# A nanobody at the surface of a Tdi1 immunity protein

The starting design is a nanobody (VHH) that sets all three of its CDR loops, along with its N-terminus, against a T6SS immunity protein Tdi1 domain-containing protein from Burkholderiales. The structures and changes in binding described here all come from computation, not from measurement.

The target sequence, which may be a single domain of the protein: MTYVLFHEPQPIERLGCWQRKLPPFTHVAGYSGLGHFFLHNAQTSEFAVCHPFRQAYKSYGVFESVAAFESTVLQDAGFAMYVLRPSHQAAIAERLGALGQDEVYIPRPYPFLGGTEAPESYEKGDFWVFAEIVGMCHGFA

The starting nanobody: QVQLVETGGGLVQPGGSLRLSCTASGFLLKLFEVTWYRQAPGKQRELVAVIDRTGSDTNYTDSVRGRFTISRDNTKNMVYLQMNSLKPEDTAVYYCNVDFSDSWGQGTQVTVSS

Folding the sequences together gives this model.
Amino acid sequence: MTYVLFHEPQPIERLGCWQRKLPPFTHVAGYSGLGHFFLHNAQTSEFAVCHPFRQAYKSYGVFESVAAFESTVLQDAGFAMYVLRPSHQAAIAERLGALGQDEVYIPRPYPFLGGTEAPESYEKGDFWVFAEIVGMCHGFA
Amino acid sequence: QVQLVETGGGLVQPGGSLRLSCTASGFLLKLFEVTWYRQAPGKQRELVAVIDRTGSDTNYTDSVRGRFTISRDNTKNMVYLQMNSLKPEDTAVYYCNVDFSDSWGQGTQVTVSS
Repeated sequence: MTYVLFHEPQPIERLGCWQRKLPPFTHVAGYSGLGHFFLHNAQTSEFAVCHPFRQAYKSYGVFESVAAFESTVLQDAGFAMYVLRPSHQAAIAERLGALGQDEVYIPRPYPFLGGTEAPESYEKGDFWVFAEIVGMCHGFA
Repeated sequence: QVQLVETGGGLVQPGGSLRLSCTASGFLLKLFEVTWYRQAPGKQRELVAVIDRTGSDTNYTDSVRGRFTISRDNTKNMVYLQMNSLKPEDTAVYYCNVDFSDSWGQGTQVTVSS
């Protein structure tokens, strides 16, 4: 799988230093194997995808459910190819193995610190720890 | 079969016009911000114009502002670059791409020559 959706959306506070940088989103619906955050506004049902290395998110609008967001956006062939990058994740997994619970592939160094994201430059780590470290590197703390 | 294809390049005289097309196959282009880039021989690829998902927000590099217009038709799965008042320094291969992609198509050659 190239992404994970939580059984229950997690409160935005679990992203620590990111929480004040991501209004109006209130929850994390999931993450990609490459560390993108899937964001949800529980009041409006707006969904977005955060690209943590770029300090940016892209809103995809309002969906009636997480399942509708998944089928329309996360399972779109272009989103898969360009954002989730299944062939790239597979190349990383050939060296590191599949992701376990709460794990993501993490490039070293990060792209904004000069990393190339070559498949051999990755390690595995905890998504929540990864998110906090990247936010600290952007100076959010 | 997911791909972006650039078309519409050619040879024109200075002051002429061309319309480039970026066509998506196998996916919904409406999910993406689209950027036109260009690369002249011996130079780095540079941003030319960007358009948001709905077409309501656009931006341009200074050297083309007022001469080039980016637009999109999401019902046709296409983005366009209308290039007017072309100059020799606009000569380049032009590429379209979607947000955060590092995959590049063949591009389309634009040559402005007197």

Residues are numbered sequentially along each chain, not by an antibody scheme.

The site spans a strand of the target, Lys58 to Tyr60, and a largely helical stretch, Thr72 to Val83. On the helical side, target Tyr82 is met by the nanobody's framework Val2, by Phe27 and Phe32 of CDR1, and by Val98 and Ser101 of CDR3. The backbone of binder Leu28 hydrogen-bonds to target Asp76, a loop residue, and binder Leu31 rests on Tyr60, Val73 and Asp76.

On the strand side, binder Glu33 forms a salt bridge with Lys58, while Arg53 of CDR2 lies along Lys58 and Tyr60 and hydrogen-bonds to the Ser59 backbone. Phe100 of CDR3 touches target His51, Arg54 and Lys58.

## The aromatic residues of CDR3 and CDR1

The first candidate, F100W, is predicted to bind better than the starting design. Where phenylalanine touches target His51, Arg54 and Lys58, tryptophan leaves Arg54, keeps the others and reaches His36, Val49 and Val83. It also hydrogen-bonds to Tyr60, and binder Val2 gains contact with target Gly78. The indole offers a broader nonpolar face and an NH donor that phenylalanine lacks, and both probably contribute. This candidate becomes the working design, the one on which further replacements are made.

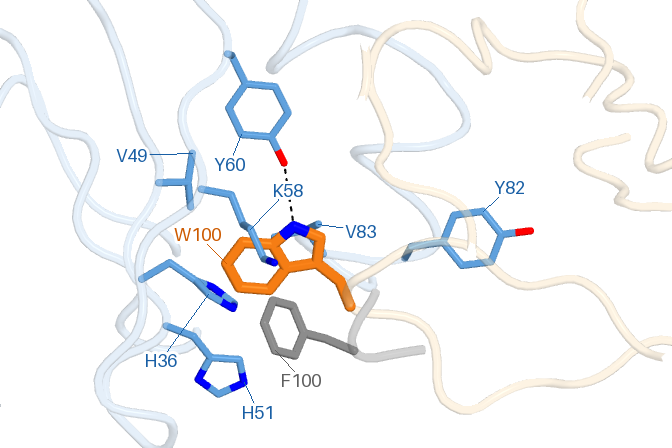
F100W, with the old side chain in gray, the new one in orange, and target residues including His36, Val49, Tyr60 and Val83 in blue. Here and below, any dashes link polar atoms that lie close in one sampled model; some don't hold up in repeat predictions, and the text doesn't count them.

With F32D in CDR1, predicted affinity is far lower. Phe32 lies against target Gly78, Phe79 and Tyr82 in the working design, whereas the aspartate variant cannot be placed with confidence. A likely reason is that a carboxylate is costly to strip of water beside this nonpolar patch, especially with target Asp76 nearby. The replacement is dropped.

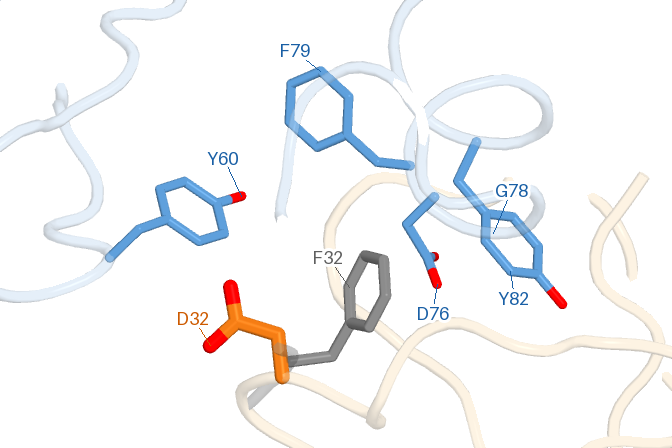
F32D, laid onto the earlier design's pose, near target Asp76, Gly78, Phe79 and Tyr82.

## CDR2 and the target strand

R53H and D57S together give a candidate predicted to bind better. His53 keeps the hydrogen bond that arginine makes to the backbone of target Ser59, but leans on Lys58 instead of Tyr60. Binder position 57 has no lasting contact with the target before or after. Elsewhere, the backbone of binder Leu31 gains a hydrogen bond to Lys58, while that lysine loses its salt bridge with binder Glu33 and its packing with binder Asp99. Binder Phe27 also parts from target Ala77.

A mostly neutral histidine may be an easier neighbor for a lysine than arginine is, though the effects of the two replacements cannot be separated. Both enter the working design.

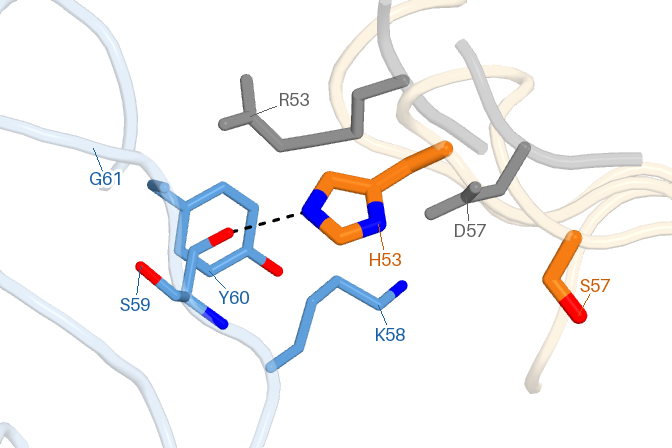
R53H and D57S, shown with target Lys58, Ser59, Tyr60 and Gly61.

## Around target Gly78 and Tyr82

The F27I candidate is predicted to bind far worse and is set aside. The ring of binder Phe27 covers target Gly78 and touches Tyr82; with isoleucine, no reliable binding arrangement emerges. Glycine leaves the helix backbone exposed, and a flat ring may cover such a surface better than a β-branched chain can.

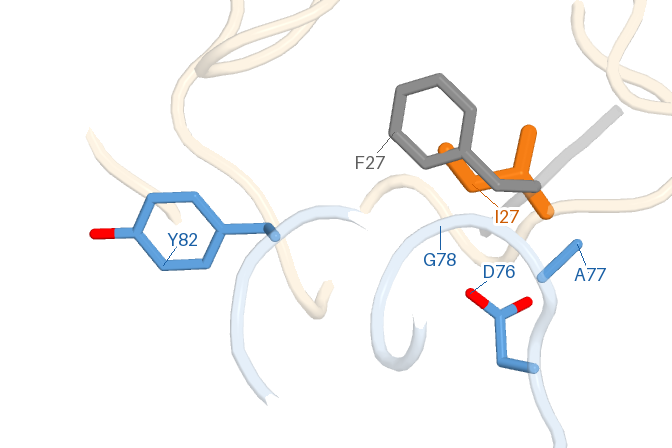
F27I beside target Asp76, Ala77, Gly78 and Tyr82.

Predicted affinity is higher when F32T is paired with S101R. Thr32 gives up phenylalanine's contacts with target Gly78, Phe79 and Tyr82 and only grazes Lys58, while Arg101 lies against Tyr82 as serine does. Binder Trp100 now packs against Tyr60 and Gly78 and recovers its hydrogen bond to Tyr60, which the preceding working design lacks. In exchange, binder Phe27 and Val98 lose touch with Tyr82, and Leu28 no longer packs against Asp76.

The smaller residue at 32 may give the tryptophan room to settle, and arginine may offer more surface to the tyrosine ring. Neither replacement is tested alone, and both are carried forward.

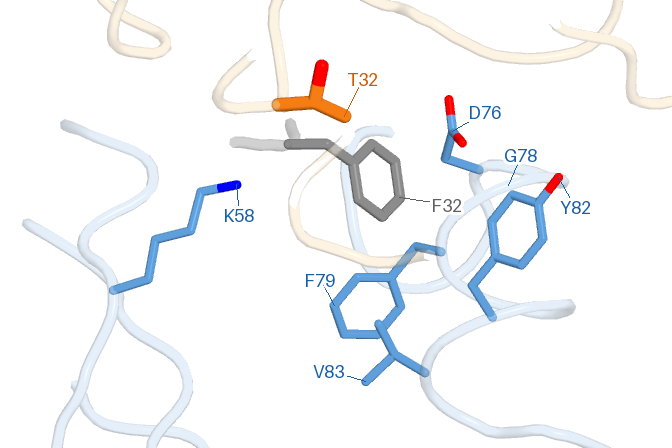
F32T with target Lys58, Gly78, Phe79 and Tyr82.

## Between the strand and the helix

Combining G26N with W100V lowers predicted affinity sharply. In the working design, binder Gly26 only brushes target Ala77 and Gly78, but Trp100 hydrogen-bonds to Tyr60 and fits among Tyr60, Gly78, Phe79, Tyr82 and Val83. The variant has no dependable pose. Valine is probably too short to span this space, although losing the glycine could also disturb CDR1. Neither replacement is kept.

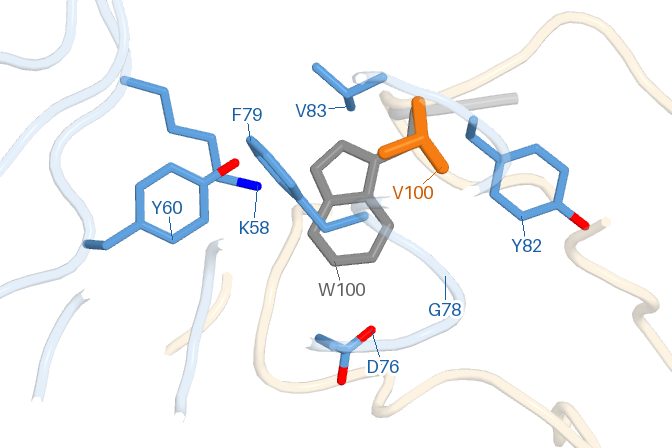
W100V, overlaid on the earlier design's pose, among target Tyr60, Gly78, Phe79, Tyr82 and Val83.

W100Y, made alone, is also predicted to bind far worse. Tyrosine retains the contacts with target Gly78, Phe79, Tyr82 and Val83, but loses both the packing and the hydrogen bond with Tyr60. Binder Leu28 regains its packing against Asp76, and Val2 loses Gly78. An aromatic ring thus seems insufficient in itself: the indole's shape and the placement of its donor appear to let it engage strand and helix at once. Trp100 stays.

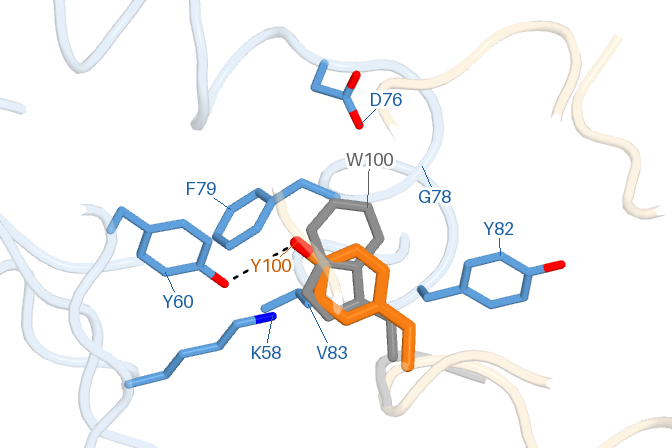
W100Y among target Tyr60, Gly78, Phe79, Tyr82 and Val83.

## CDR1 around target Asp76

A candidate carrying G26K and L28I has much lower predicted affinity and is discarded. Gly26 makes only glancing contact with target Ala77 and Gly78, and Leu28 bonds to Asp76 through its backbone; how the variant sits is uncertain. Isoleucine has the same backbone groups as leucine, so these contacts do not explain the loss directly. Either replacement might alter the shape of the loop.

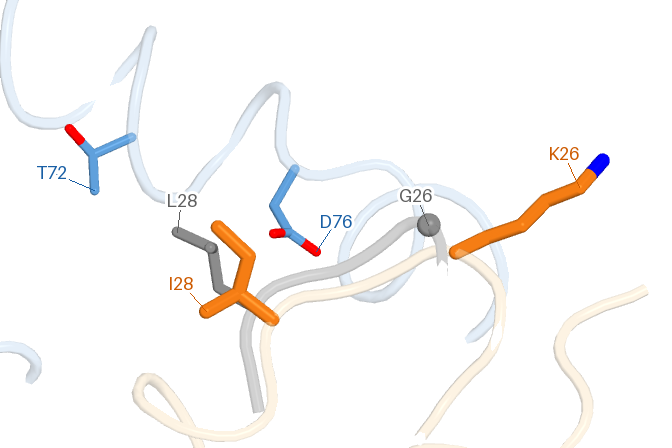
L28I and G26K, laid onto the earlier design's pose, with target Thr72 and Asp76.

With L31H, the nanobody is predicted to bind much worse. Leu31 lies across target Tyr60, Val73 and Asp76 while its backbone hydrogen-bonds to Lys58, and the histidine variant finds no convincing placement. A polar, flat imidazole is plausibly a poor substitute for an aliphatic chain against a valine and a tyrosine ring. The working design keeps leucine.

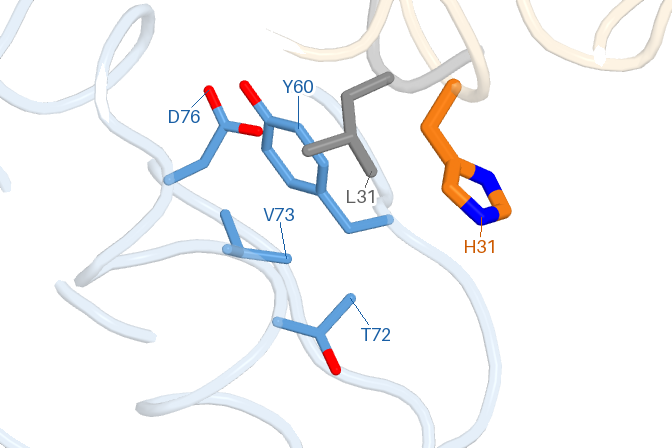
L31H, superimposed on the earlier design's pose, by target Tyr60, Thr72, Val73 and Asp76.

G26Q with L31I likewise brings a large fall in predicted affinity, and neither is retained. Without a trustworthy pose, nothing can be traced in place of Gly26's light touch on the helix or Leu31's contacts with target Lys58, Tyr60, Val73 and Asp76. Isoleucine matches leucine in size and hydrophobicity but branches nearer the backbone. Shape may therefore matter at 31, though the glycine replacement could equally be responsible.

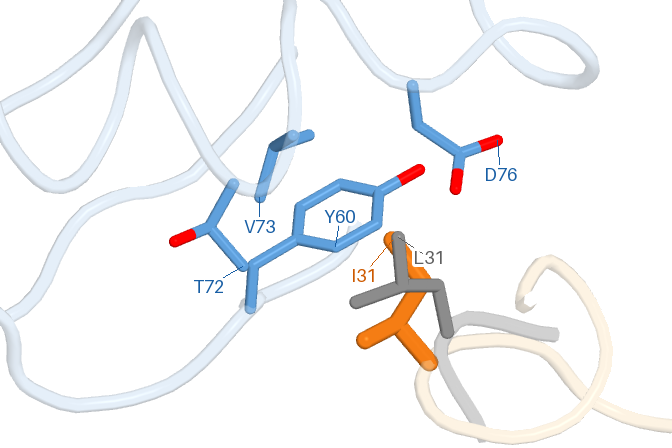
L31I, laid onto the earlier design's pose, with target Tyr60, Thr72, Val73 and Asp76.

## Target Lys58 and the flanking loops

The pair F27R and D99E is predicted to bind far worse. In the working design, binder Phe27 covers target Gly78 and Asp99 forms a salt bridge with Lys58; the variant cannot be positioned reliably. Glutamate preserves the charge but extends it by a methylene group, while arginine brings a charge to a nonpolar contact. Either could be unfavorable, and both are dropped.

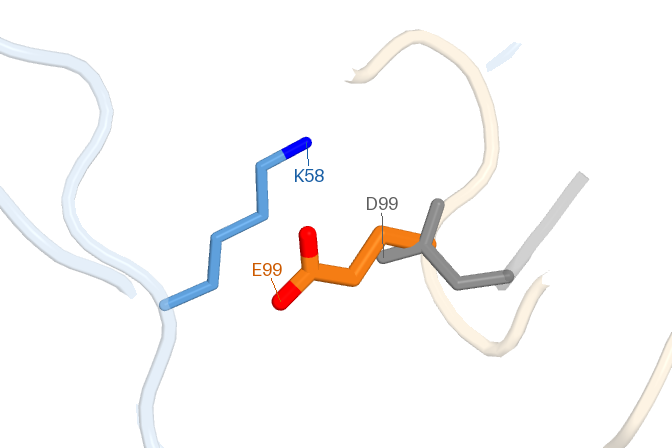
D99E next to target Lys58.

Predicted affinity is again far lower with L28S and D99W, so the working design stands. The original residues supply the backbone hydrogen bond to target Asp76 and the salt bridge to Lys58, and the candidate has no well-defined pose. Tryptophan cannot replace the ion pair, and serine removes nonpolar bulk that may support CDR1.

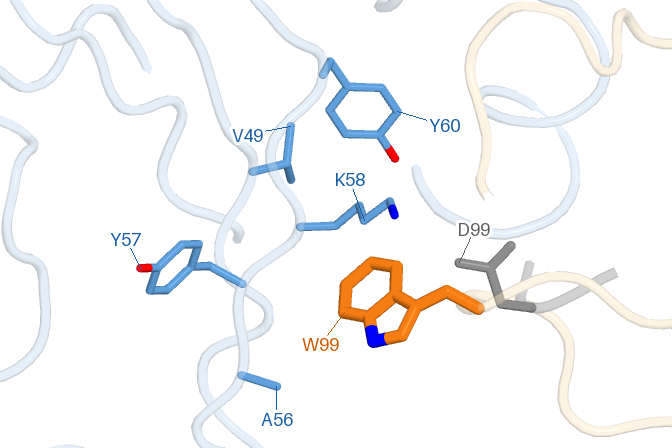
D99W with target Val49, Ala56, Tyr57, Lys58 and Tyr60.

L28I with T32N yields a nanobody predicted to bind much worse, and it is not pursued. Leu28 holds target Asp76 through its backbone and Thr32 scarcely reaches Lys58, while the variant's contacts remain unresolved. Such sparse side-chain contact offers little explanation. L28I has now appeared in two unfavorable pairs, which casts suspicion on it without isolating its effect.

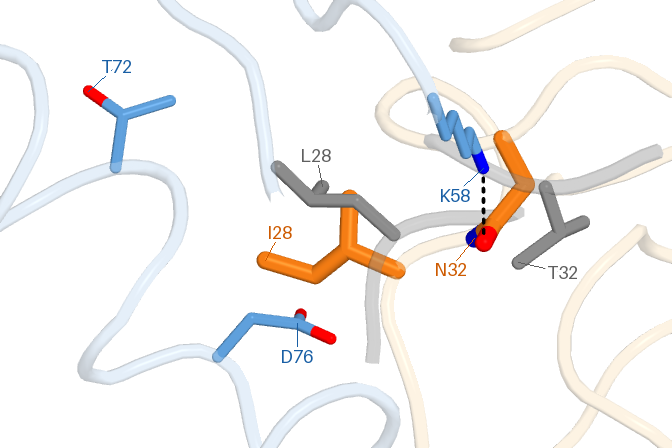
L28I and T32N with target Lys58, Thr72 and Asp76.

For F27Y together with H53S, predicted affinity is far below that of the working design. Phe27 rests on target Gly78, and His53 lies against Lys58 while bonding to the Ser59 backbone. No credible pose is found with the new residues. The added hydroxyl may be hard to accommodate at 27, or serine may be too short to reach the strand. Both replacements are left behind.

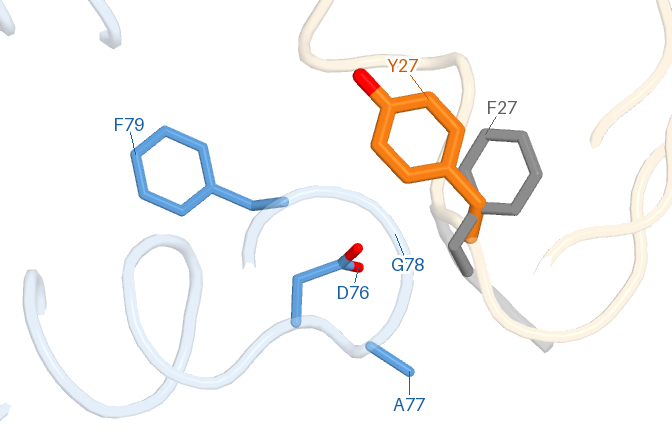
F27Y, overlaid on the earlier design's pose, beside target Asp76, Ala77, Gly78 and Phe79.

The H53D and R101W candidate is predicted to bind far worse and is not adopted. It alters both the histidine that meets target Lys58 and Ser59 and the arginine that meets Tyr82, and its placement is uncertain. Aspartate might be expected to attract the lysine, but any such benefit appears outweighed, perhaps by loss of the histidine ring or by added bulk at 101.

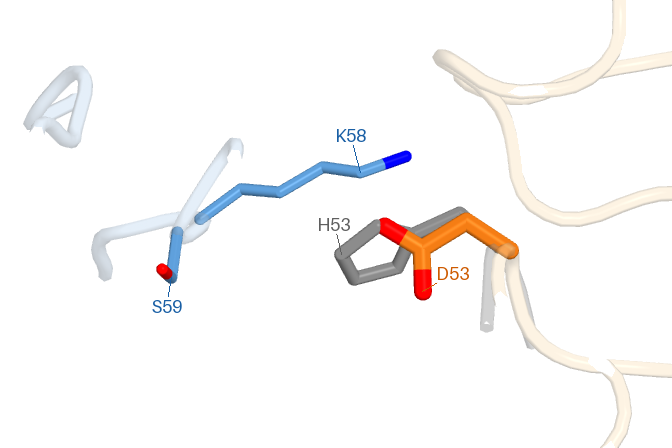
H53D beside target Lys58 and Ser59.

## The exposed face of the helix

F27T on its own makes predicted affinity much lower. Phenylalanine covers target Gly78, whereas the threonine variant settles into no clear pose. Like isoleucine earlier, threonine is smaller and β-branched, which suggests that the ring matters, either as a cover for the helix or as a support for CDR1. Phe27 remains.

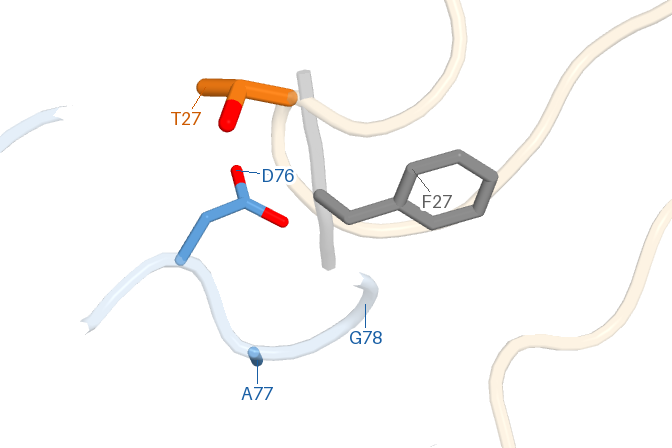
F27T, laid onto the earlier design's pose, near target Asp76, Ala77 and Gly78.

## The strand at Lys58 and Tyr60

When L31I accompanies D99Y, the design is predicted to bind far worse. Leu31 and Asp99 both hold target Lys58, by a backbone hydrogen bond and a salt bridge respectively, and Leu31 also covers Tyr60, Val73 and Asp76. The variant cannot be placed dependably. The lost negative charge, the altered branching or both may be at fault, and the working design is unchanged.

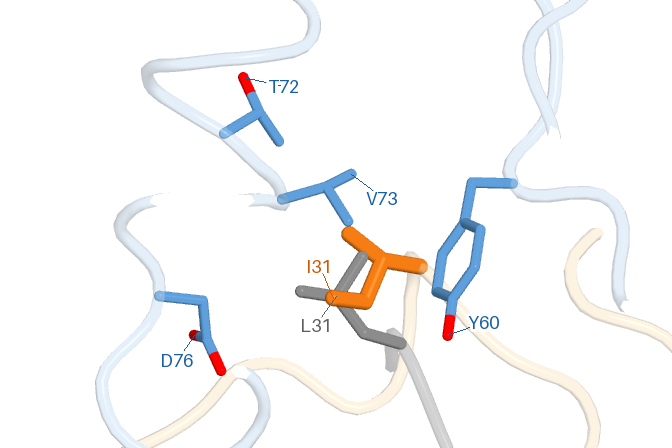
L31I among target Tyr60, Thr72, Val73 and Asp76.

## CDR3 against target Tyr82

R101Y has far lower predicted affinity and is not kept. Tyrosine touches target Tyr82 just as arginine does, so the local contact does not account for the result. The losses lie elsewhere: binder His53 no longer meets Lys58 or bonds to the Ser59 backbone, and Trp100 stops packing against Tyr60. A rigid ring at 101 may shift the nanobody away from the strand.

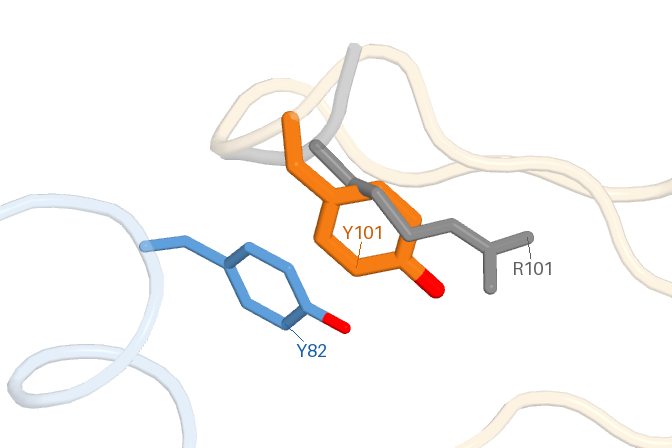
R101Y against target Tyr82.

## The interface as a whole

The best design carries F32T, R53H, D57S, F100W and S101R. It is predicted to bind far better than the starting nanobody, and its interface is modelled with confidence.

Its sequence: QVQLVETGGGLVQPGGSLRLSCTASGFLLKLTEVTWYRQAPGKQRELVAVIDHTGSSTNYTDSVRGRFTISRDNTKNMVYLQMNSLKPEDTAVYYCNVDWRDSWGQGTQVTVSS

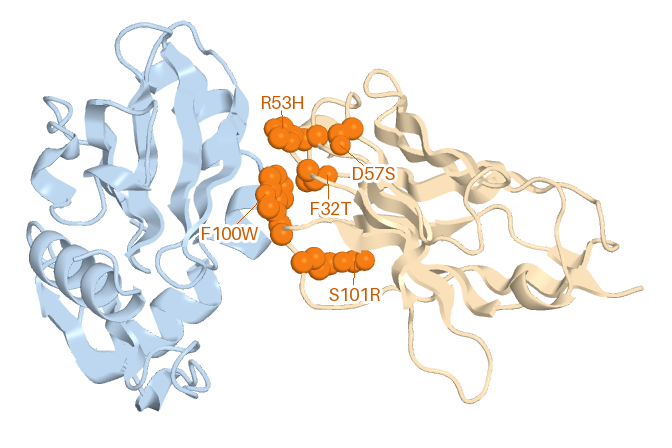
The whole final complex, with the target in pale blue, the binder in pale orange and the side chains that differ from the start as orange spheres.

The predictions favor a binder that holds the target's strand and helix together. The clearest preference is for tryptophan at 100, which hydrogen-bonds to target Tyr60 while packing against it and against Gly78, Phe79, Tyr82 and Val83. Single replacements also support phenylalanine at 27 over Gly78, nonpolar leucine at 31 against Tyr60 and Val73, and arginine in preference to tyrosine at 101. Framework Val2 adds nonpolar contact with the helix, although it is never varied.

Paired replacements give less certain support to an aspartate at 99 for target Lys58, a histidine at 53 for Lys58 and the Ser59 backbone, a small neutral threonine at 32, and retention of Gly26 and Leu28 in the loop that reaches Asp76. The predictions argue against smaller side chains at 100, β-branched ones at 27, a polar ring at 31 and a negative charge at 32.